# Mutating a nanobody against GSK3B-interacting protein

An arginine stands out among the leucines of a helix near the C-terminus of GSK3B-interacting protein, placing a positive charge on an otherwise oily surface. This helix formed part of the site for a designed nanobody.

Target sequence: METDYNPMELSNMSGFEESSELNGFEGTEVKDMRLEAEAVVNDVLFAVKNMFVSKSLRCADDVAYINVETKERNRYCLELTEAGLRVVGHAFDQVEEHVQMPYHETVYSLLDTLSPAYREAFGNALLQRLEALKRDGQS

Starting nanobody: QVQLQESGGGLVQPGGSLRLSCAASGSFRIAILRGWYRQPPGKQREWVATITLGGVTLYADSVKGRFAISRDNAKNTVYLQMNDLKPEDTAVYYCNAELFASESWGQGTQVTVSS

The predicted pose of the binder on its target:
Amino acid sequence: METDYNPMELSNMSGFEESSELNGFEGTEVKDMRLEAEAVVNDVLFAVKNMFVSKSLRCADDVAYINVETKERNRYCLELTEAGLRVVGHAFDQVEEHVQMPYHETVYSLLDTLSPAYREAFGNALLQRLEALKRDGQS
Amino acid sequence: QVQLQESGGGLVQPGGSLRLSCAASGSFRIAILRGWYRQPPGKQREWVATITLGGVTLYADSVKGRFAISRDNAKNTVYLQMNDLKPEDTAVYYCNAELFASESWGQGTQVTVSS
């Protein structure tokens, strides 16, 4: 029973960035960023205190906004576009004009930079899943 | 609504090789695990191999050393290279994509290892 990983290594995977393109839905060429944003929220909600797609910031077909409160109780407003996700504000529904944060290709990479508690929750969840697979693969 | 499509299955003699492919459409880039499972005749579906978002690979004991999982992110495709095939590897092979809150499955591709 070979294992090439440990909890710290798995937590660090949350910061890994992949070269890729967002391809979230049906075979249309146009992506709906609101649907992508809802999928992003659903996927990582377990690892944050609160997270939801903004209802007050103006949406367009190519942009959506996500509010997140980390387990450390820090609040952010994130912008989601085809370029990825970035922090645009430090309160819910806030866009700060003078903030120039880099885009991240995945929500995992972004939250890893913002929240040690997220990083730990991500790593623990991934470890539990991988250990379950290893148990299923014995015999 | 992520769709996964397997290909590459077929009939092969014991000791032979096959390469399965699993092409994805939709939100593939956010999957944390991509993997292969198989269902032998008359048996339950069983896990075969997994590759994580960060590239770590894991294998069931029965295939370790003979099978290799890999991926090509530009093509949204995961592969399973199967070497030294044995009659007990005969099964329908399914690919799978997991996020923390959801998962998707392909329709399956038949692999038959027989003389």
């Amino acid at each position: 029973m070979e294992t090439d990983y440990n909890p710290m290594e798995l937590s660090n995977m949350s910061g890994f960035e992949e070269s890729s393109e967002l391809n979230g839905f049906e075979g249309t060429e146009v992506k709906d960023m609101r649907l992508e944003a809802e999928a992003v929220v659903n996927d990582v909600l377990f690892a944050v205190k609160n997270m939801f797609v903004s209802k007050s910031l103006r949406c367009a077909d190519d942009v959506a906004y996500i509010n997140v409160e980390t387990k450390e109780r820090n609040r952010y407003c994130l912008e989601l576009t085809e370029a990825g996700l970035r922090v645009v504000g430090h309160a819910f529904d806030q866009v700060e004009e003078h903030v120039q944060m880099p885009y991240h290709e995945t929500v995992y990479s972004l939250l890893d930079t913002l929240s040690p508690a997220y990083r730990e929750a991500f790593g623990n969840a991934l470890l539990q899943r991988l250990e379950a697979l290893k148990r299923d693969g014995q015999s | 609504q992520v769709q996964l499509q397997e290909s590459g299955g077929g009939l092969v003699q014991p000791g032979g090789s096959l390469r399965l492919s699993c092409a994805a459409s939709g939100s593939f880039r956010i999957a944390i695990l991509r993997g292969w499972y198989r269902q032998p005749p008359g048996k339950q579906r069983e896990w075969v191999a997994t590759i994580t978002l960060g590239g770590v690979t894991l294998y069931a004991d029965s295939v370790k050393g003979r099978f290799a999982i890999s991926r090509d992110n530009a093509k949204n495709t995961v592969y399973l290279q199967m070497n030294d095939l044995k009659p007990e590897d005969t099964a329908v092979y399914y690919c799978n994509a997991e996020l923390f809150a959801s998962e998707s499955w392909g329709q399956g591709t038949q692999v038959t290892v027989s003389s």

That arginine, target R129, began in a salt bridge with binder E98. All structures and changes in binding described here were computed, and none was measured. Each variant was built on the baseline, the best design so far, and compared with it. Residues are numbered sequentially along each chain, without an antibody numbering scheme.

## L58→T

Binder L58, in CDR2, lay against target Y5, L130 and K134. With L58→T, the predicted interaction lost much of its strength. No reliable placement of the binder emerged, so the new contacts are unknown. A shorter, polar threonine probably covered this nonpolar patch poorly.

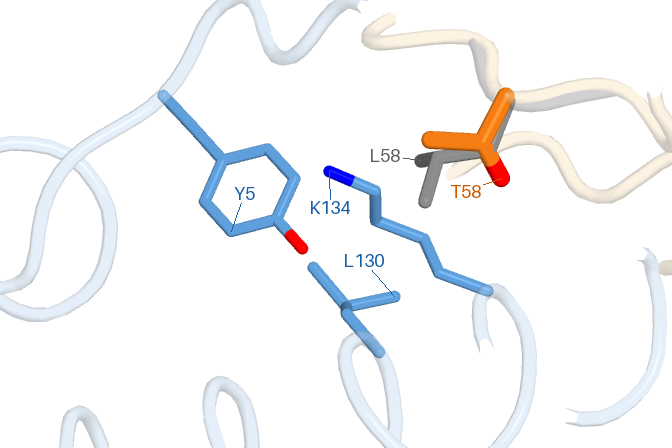
L58→T overlaid on the earlier pose, with the old side chain gray, the new one orange, and target Y5, L130 and K134 blue. Dashes in these pictures mark polar contacts in a single prediction; the text counts only contacts that most of the models share.

## S27→A and R29→D

In CDR1, S27 grazed target F25 and R29 grazed target L22. When S27→A and R29→D were introduced, predicted binding was greatly weakened. A27 met target M33, and D29 brushed target E105 and T106. The binder shifted, separating its L33 from target L130 and its Y37 from target R129, distant losses that may explain the cost.

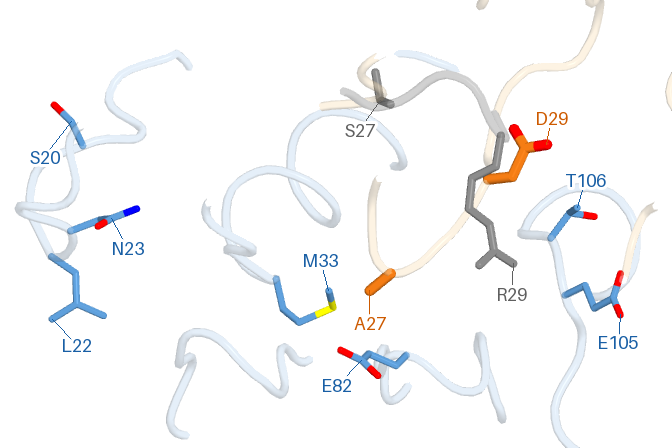
S27→A and R29→D near target L22, M33, E105 and T106.

## A31→G

Binder A31, in CDR1, had no lasting contact with the target. Calculations indicated that A31→G favored complex formation, and it joined the baseline. Glycine made no steady contact either, but binder F100 reached target Y108 as the I30 backbone lost its hydrogen bond to that tyrosine. Glycine's backbone freedom may have let the loop settle differently.

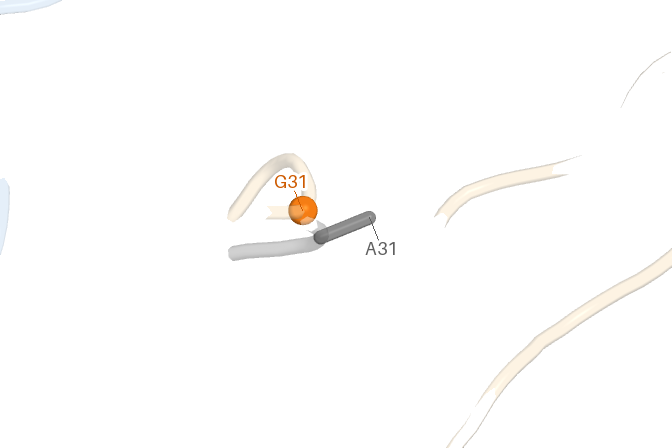
A31→G, with no target residue close enough to be drawn.

## F28→L and L99→I

F28 in CDR1 rested on target L80, and L99 in CDR3 on target D43. Swapping in F28→L and L99→I left a binder predicted to be about equally good, and the baseline stayed. L28 reached target M33, E82 and E36, while I99 remained on D43. Binder R29 gained a salt bridge to D43 as binder F100 lost its hold there, so gains and losses perhaps cancelled.

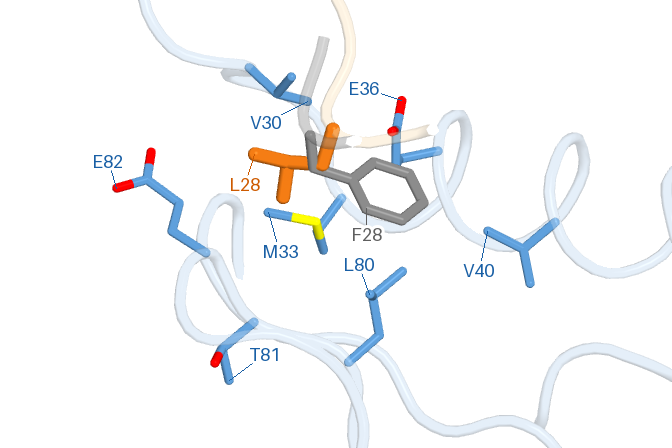
F28→L among target M33, E36, L80 and E82.

## F28→L and L33→H

F28→L was next paired with L33→H. Within CDR1, F28 touched target L80, while L33 lay across target L126, R129 and L130. The modelled interaction was far weaker than the baseline's. In a different pose, L28 only skimmed target E105, and H33 the helix. Polar histidine plausibly suited those leucines badly, though it was never tested alone.

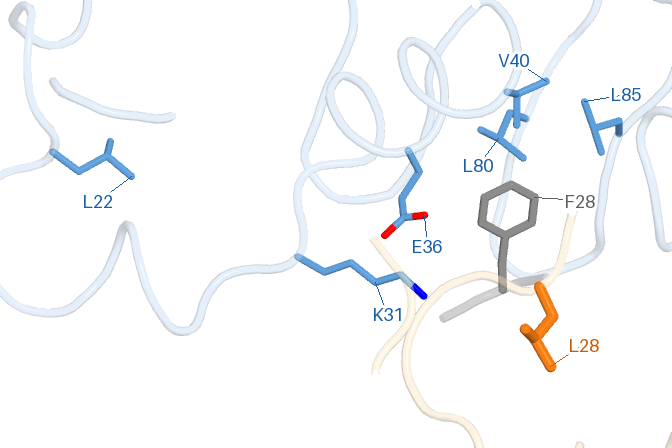
F28→L with target L22, K31, E36, V40, L80 and L85.

## T50→L and F100→Y

T50 in CDR2 touched target L133, while F100 in CDR3 nestled among target D43, F46, Y108, F122 and A125. With T50→L and F100→Y, predicted binding fell sharply, and no trustworthy pose was found. Extra bulk at position 50 or a hydroxyl in a largely nonpolar pocket could have been responsible.

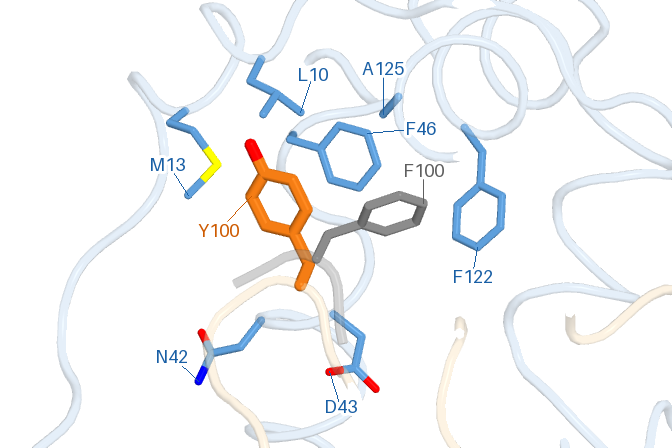
F100→Y near target D43, F46, F122 and A125.

## F28→I and F100→K

F28→I and F100→K replaced the binder rings on target L80 and in the F46 pocket, respectively. Calculations indicated that the pair strongly disfavored complex formation. I28 contacted target E36, while K100 retained only F46 of the pocket. Burying a charge is costly, which may have outweighed a new salt bridge from binder R29 to target D43.

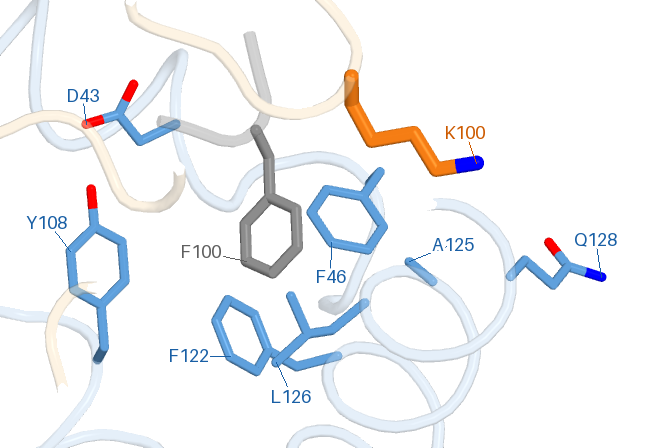
F100→K with target D43, F46, Y108, F122 and A125.

## L33→I and E98→F

Binder L33 covered target L126, R129 and L130, and E98 in CDR3 paired with R129. Swapping in L33→I and E98→F gave a much weaker predicted binder. I33 kept the same partners, but F98 could only lean on R129, which also lost its hydrogen bond to binder Y37. Depriving the arginine of polar partners is a likely, though unisolated, cause.

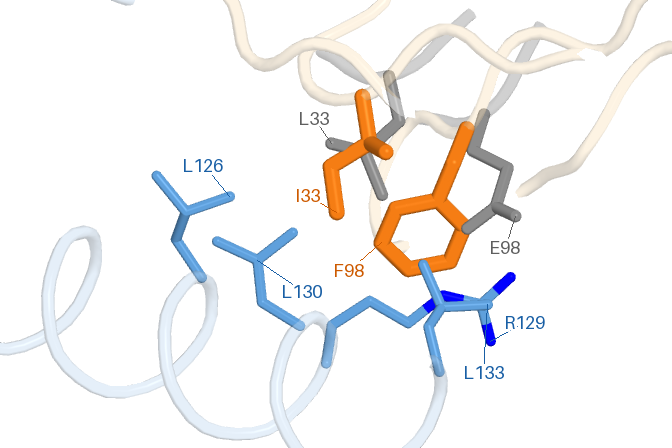
L33→I and E98→F beside target L126, R129, L130 and L133.

## R29→Y and L99→S

Binder R29 lightly touched target L80, G84, E105 and T106, and binder L99 lay against target D43. With R29→Y and L99→S, the predicted interaction gained strength, and both were carried forward.

Y29 settled on target L80, T81, G84 and L85, hydrogen bonding to the T81 backbone and, through its own backbone, to that of target V107. S99 offered D43 a hydrogen bond, which suits a carboxylate better than hydrocarbon does. Either mutation, or both, could have supplied the gain.

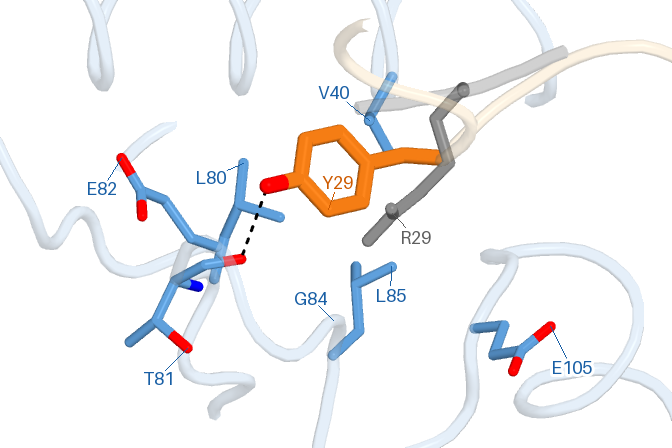
R29→Y near target L80, T81, G84 and L85.

## S99→E

Binder S99 was now hydrogen bonded to target D43. When S99→E was introduced, predicted binding was weakened. E99 found a hydrogen bond to target Y108 but brought its negative charge close to D43, and repulsion probably outweighed the new bond.

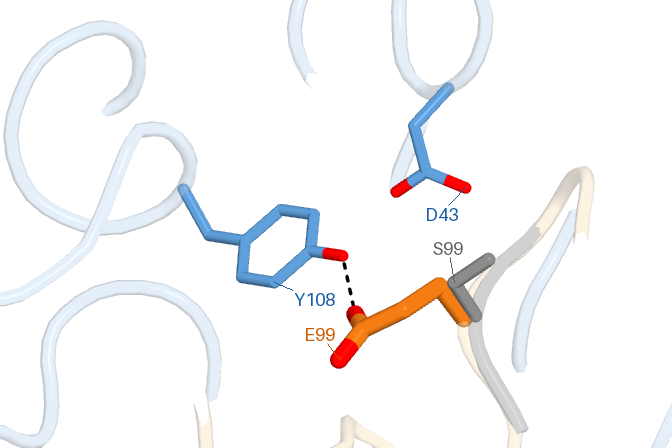
S99→E with target D43 and Y108, the old binder overlaid on the new pose.

## Y29→R and F100→I

Binder Y29 lay on the target patch around L80, and F100 filled the aromatic pocket. Calculations indicated that Y29→R with F100→I strongly disfavored the complex. R29 bonded to the backbone of target T81 and E82 but left L80 and L85, while I100 lost target D43 and Y108. Losing either ring's broad surface may have mattered.

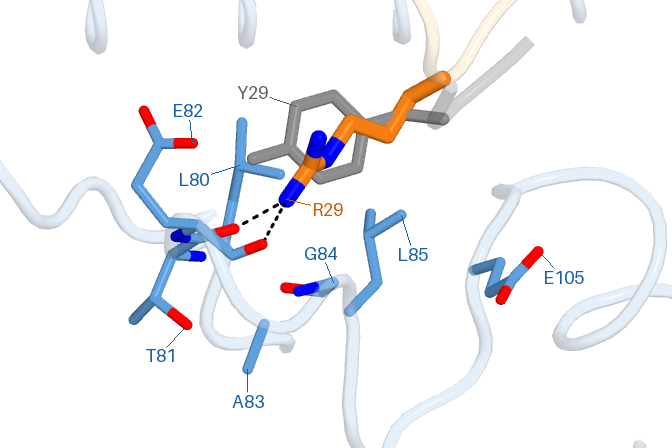
Y29→R beside target L80, T81, E82 and L85.

## Y29→Q and I30→Y

In CDR1, Y29 covered the target's L80 patch, and I30 touched target A39, V40, D43 and Y108. Swapping in Y29→Q and I30→Y produced a stronger predicted binder, which became the baseline.

Q29 met target T106 and hydrogen bonded to the V107 backbone, while Y30 had no stable contact. These sparser contacts do not explain the gain. However, binder F28 now also pressed against target E36 and V40, suggesting that the rearranged loop seated this neighbor better.

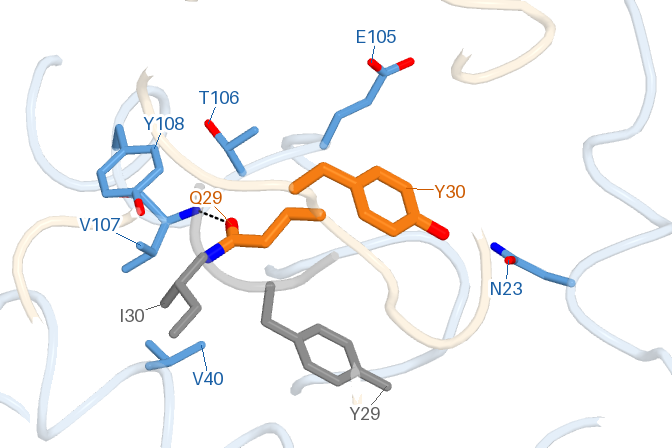
Y29→Q and I30→Y near target V40, T106, V107 and Y108, the old binder overlaid on the new pose.

## F28→S and Q29→V

Binder F28 now sat among target E36, V40, L80, G84 and L85, with Q29 at target T106 and V107. With F28→S and Q29→V, the computed interaction lost a great deal of strength. S28 merely grazed target K31 and E36, and V29 moved to target A39 and V40. Serine probably could not replace the ring, although valine also gave up Q29's hydrogen bond.

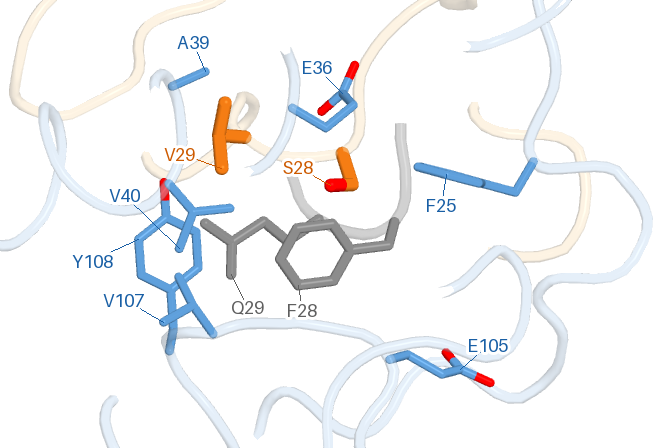
F28→S and Q29→V with target E36, A39, V40 and V107.

## V56→G and L58→G

In CDR2, V56 had no persistent partner, whereas L58 touched target L130 and K134. When V56→G and L58→G were introduced, predicted binding was greatly weakened. Neither glycine held on to the target, and contacts with target E36 loosened. As with L58→T, lost nonpolar coverage seems likely, perhaps compounded by added flexibility.

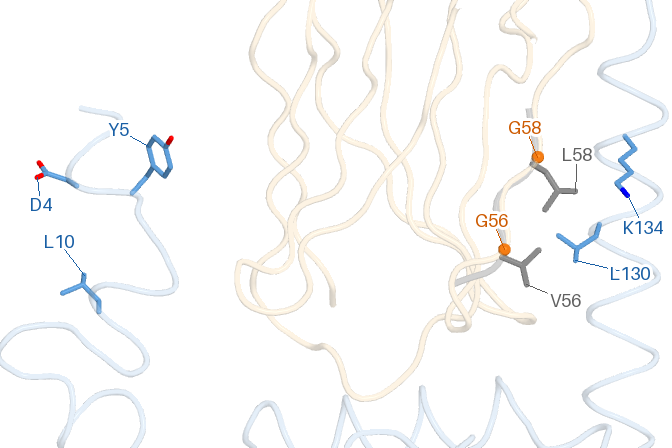
V56→G and L58→G near target Y5, L10, L130 and K134.

## T50→I

Binder T50 rested on target L133. Calculations indicated that T50→I disfavored complex formation. I50 still touched L133, but the binder shifted: F28 lost target E36 and Q29 lost target T106, while Y30 and G31 gained contacts. The larger side chain may have nudged CDR1 out of its preferred position.

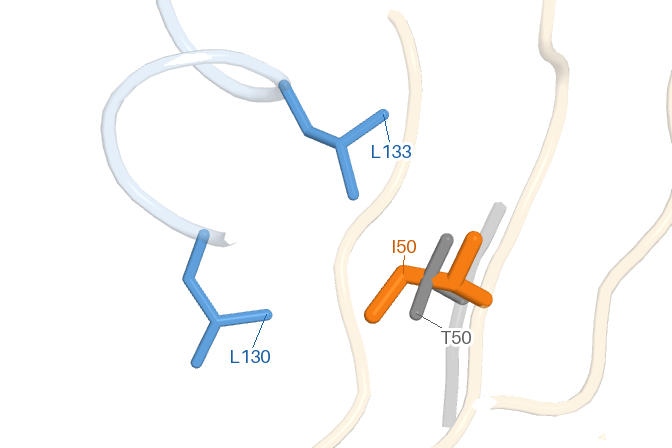
T50→I beside target L130 and L133.

## T50→M and L58→T

Binder T50 touched target L133, and L58 touched target L130 and K134. Swapping in T50→M and L58→T left a far weaker predicted binder. M50 stayed on L133, T58 scarcely reached K134, and binder A60 and D61 let go of target G137. L58→T had been costly alone, so methionine's share is uncertain.

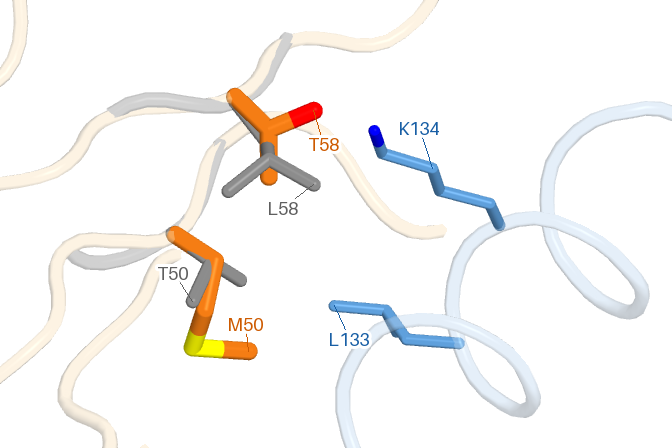
T50→M and L58→T with target L133 and K134, the old binder overlaid on the new pose.

## Q29→V and F100→W

Binder Q29 contacted target T106 and V107, while F100 occupied the aromatic pocket. With Q29→V and F100→W, the modelled interaction lost strength against the baseline. V29 found no steady partner, and W100 stayed in the pocket, gaining target L126 but losing Y108 and a backbone hydrogen bond to R129. Lost hydrogen bonds at either position may have contributed.

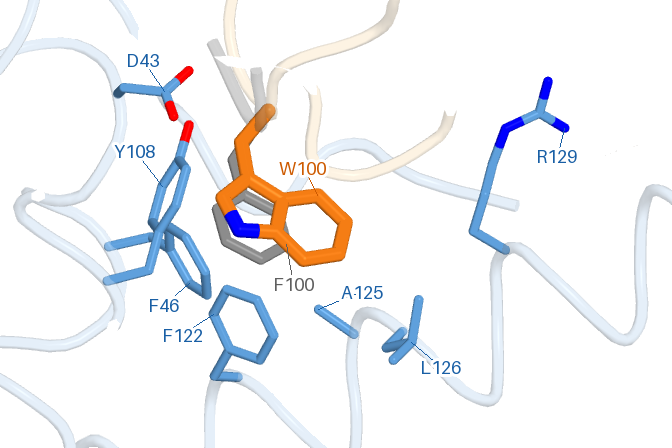
F100→W among target F46, Y108, F122, L126 and R129.

## G55→L

Binder G55, in CDR2, made no sustained target contact. When G55→L was introduced, predicted binding dropped steeply. Leucine made none either, yet binder F28 slipped from target E36 and V40. Local contacts offer no explanation, though the loop may need a backbone shape that glycine adopts easily.

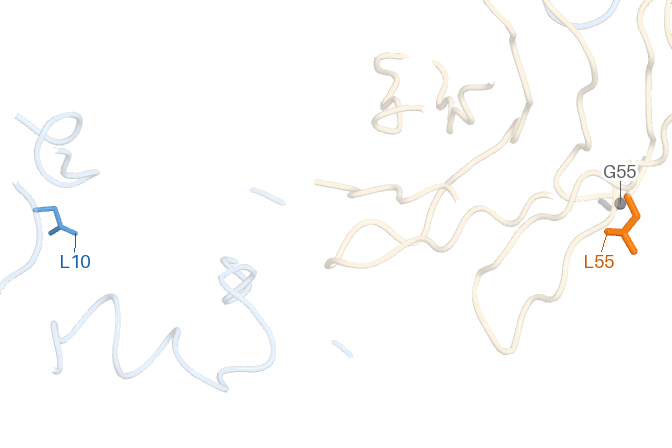
G55→L with target L10.

## The final design and the target's preferences

The best design was the Y29→Q and I30→Y variant. Relative to the start, it carried R29→Q, I30→Y, A31→G and L99→S, and it was predicted to bind far better, with a confidently modelled interface.

Final nanobody: QVQLQESGGGLVQPGGSLRLSCAASGSFQYGILRGWYRQPPGKQREWVATITLGGVTLYADSVKGRFAISRDNAKNTVYLQMNDLKPEDTAVYYCNAESFASESWGQGTQVTVSS

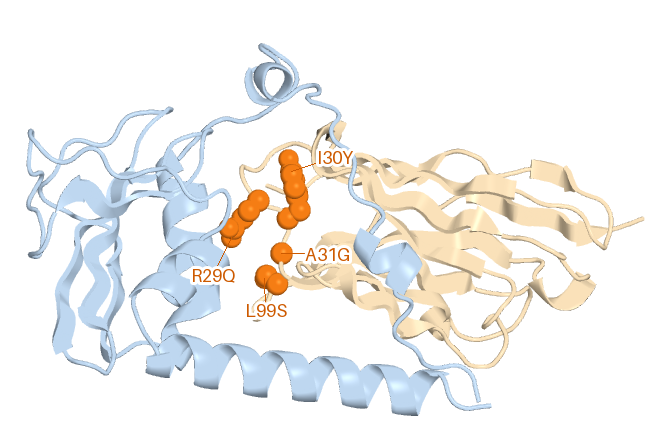
The final complex, with the target pale blue, the binder pale orange and side chains that differ from the start as orange spheres.

The predictions favored phenylalanine anchors, with binder F28 against target V40, L80 and L85, and binder F100 among target F46, Y108, F122 and A125. Along the target helix from L126 to K134, they favored leucines at binder positions 33 and 58 and a small threonine at 50. The target's charges were best met by polar partners: binder E98 for R129, and binder S99 for D43. Loop shape also appeared to count, with glycine preferred at binder positions 31 and 55, and the Q29 and Y30 pair beside F28.

Preferences at binder positions 28, 29, 30, 33, 98 and 100 rest on paired mutations, so they are less certain, as is the benefit of S99. The clearest things the predictions advised avoiding were a shortened side chain at 58, a bulkier one at 50 or 55, and a negative charge at 99 beside target D43.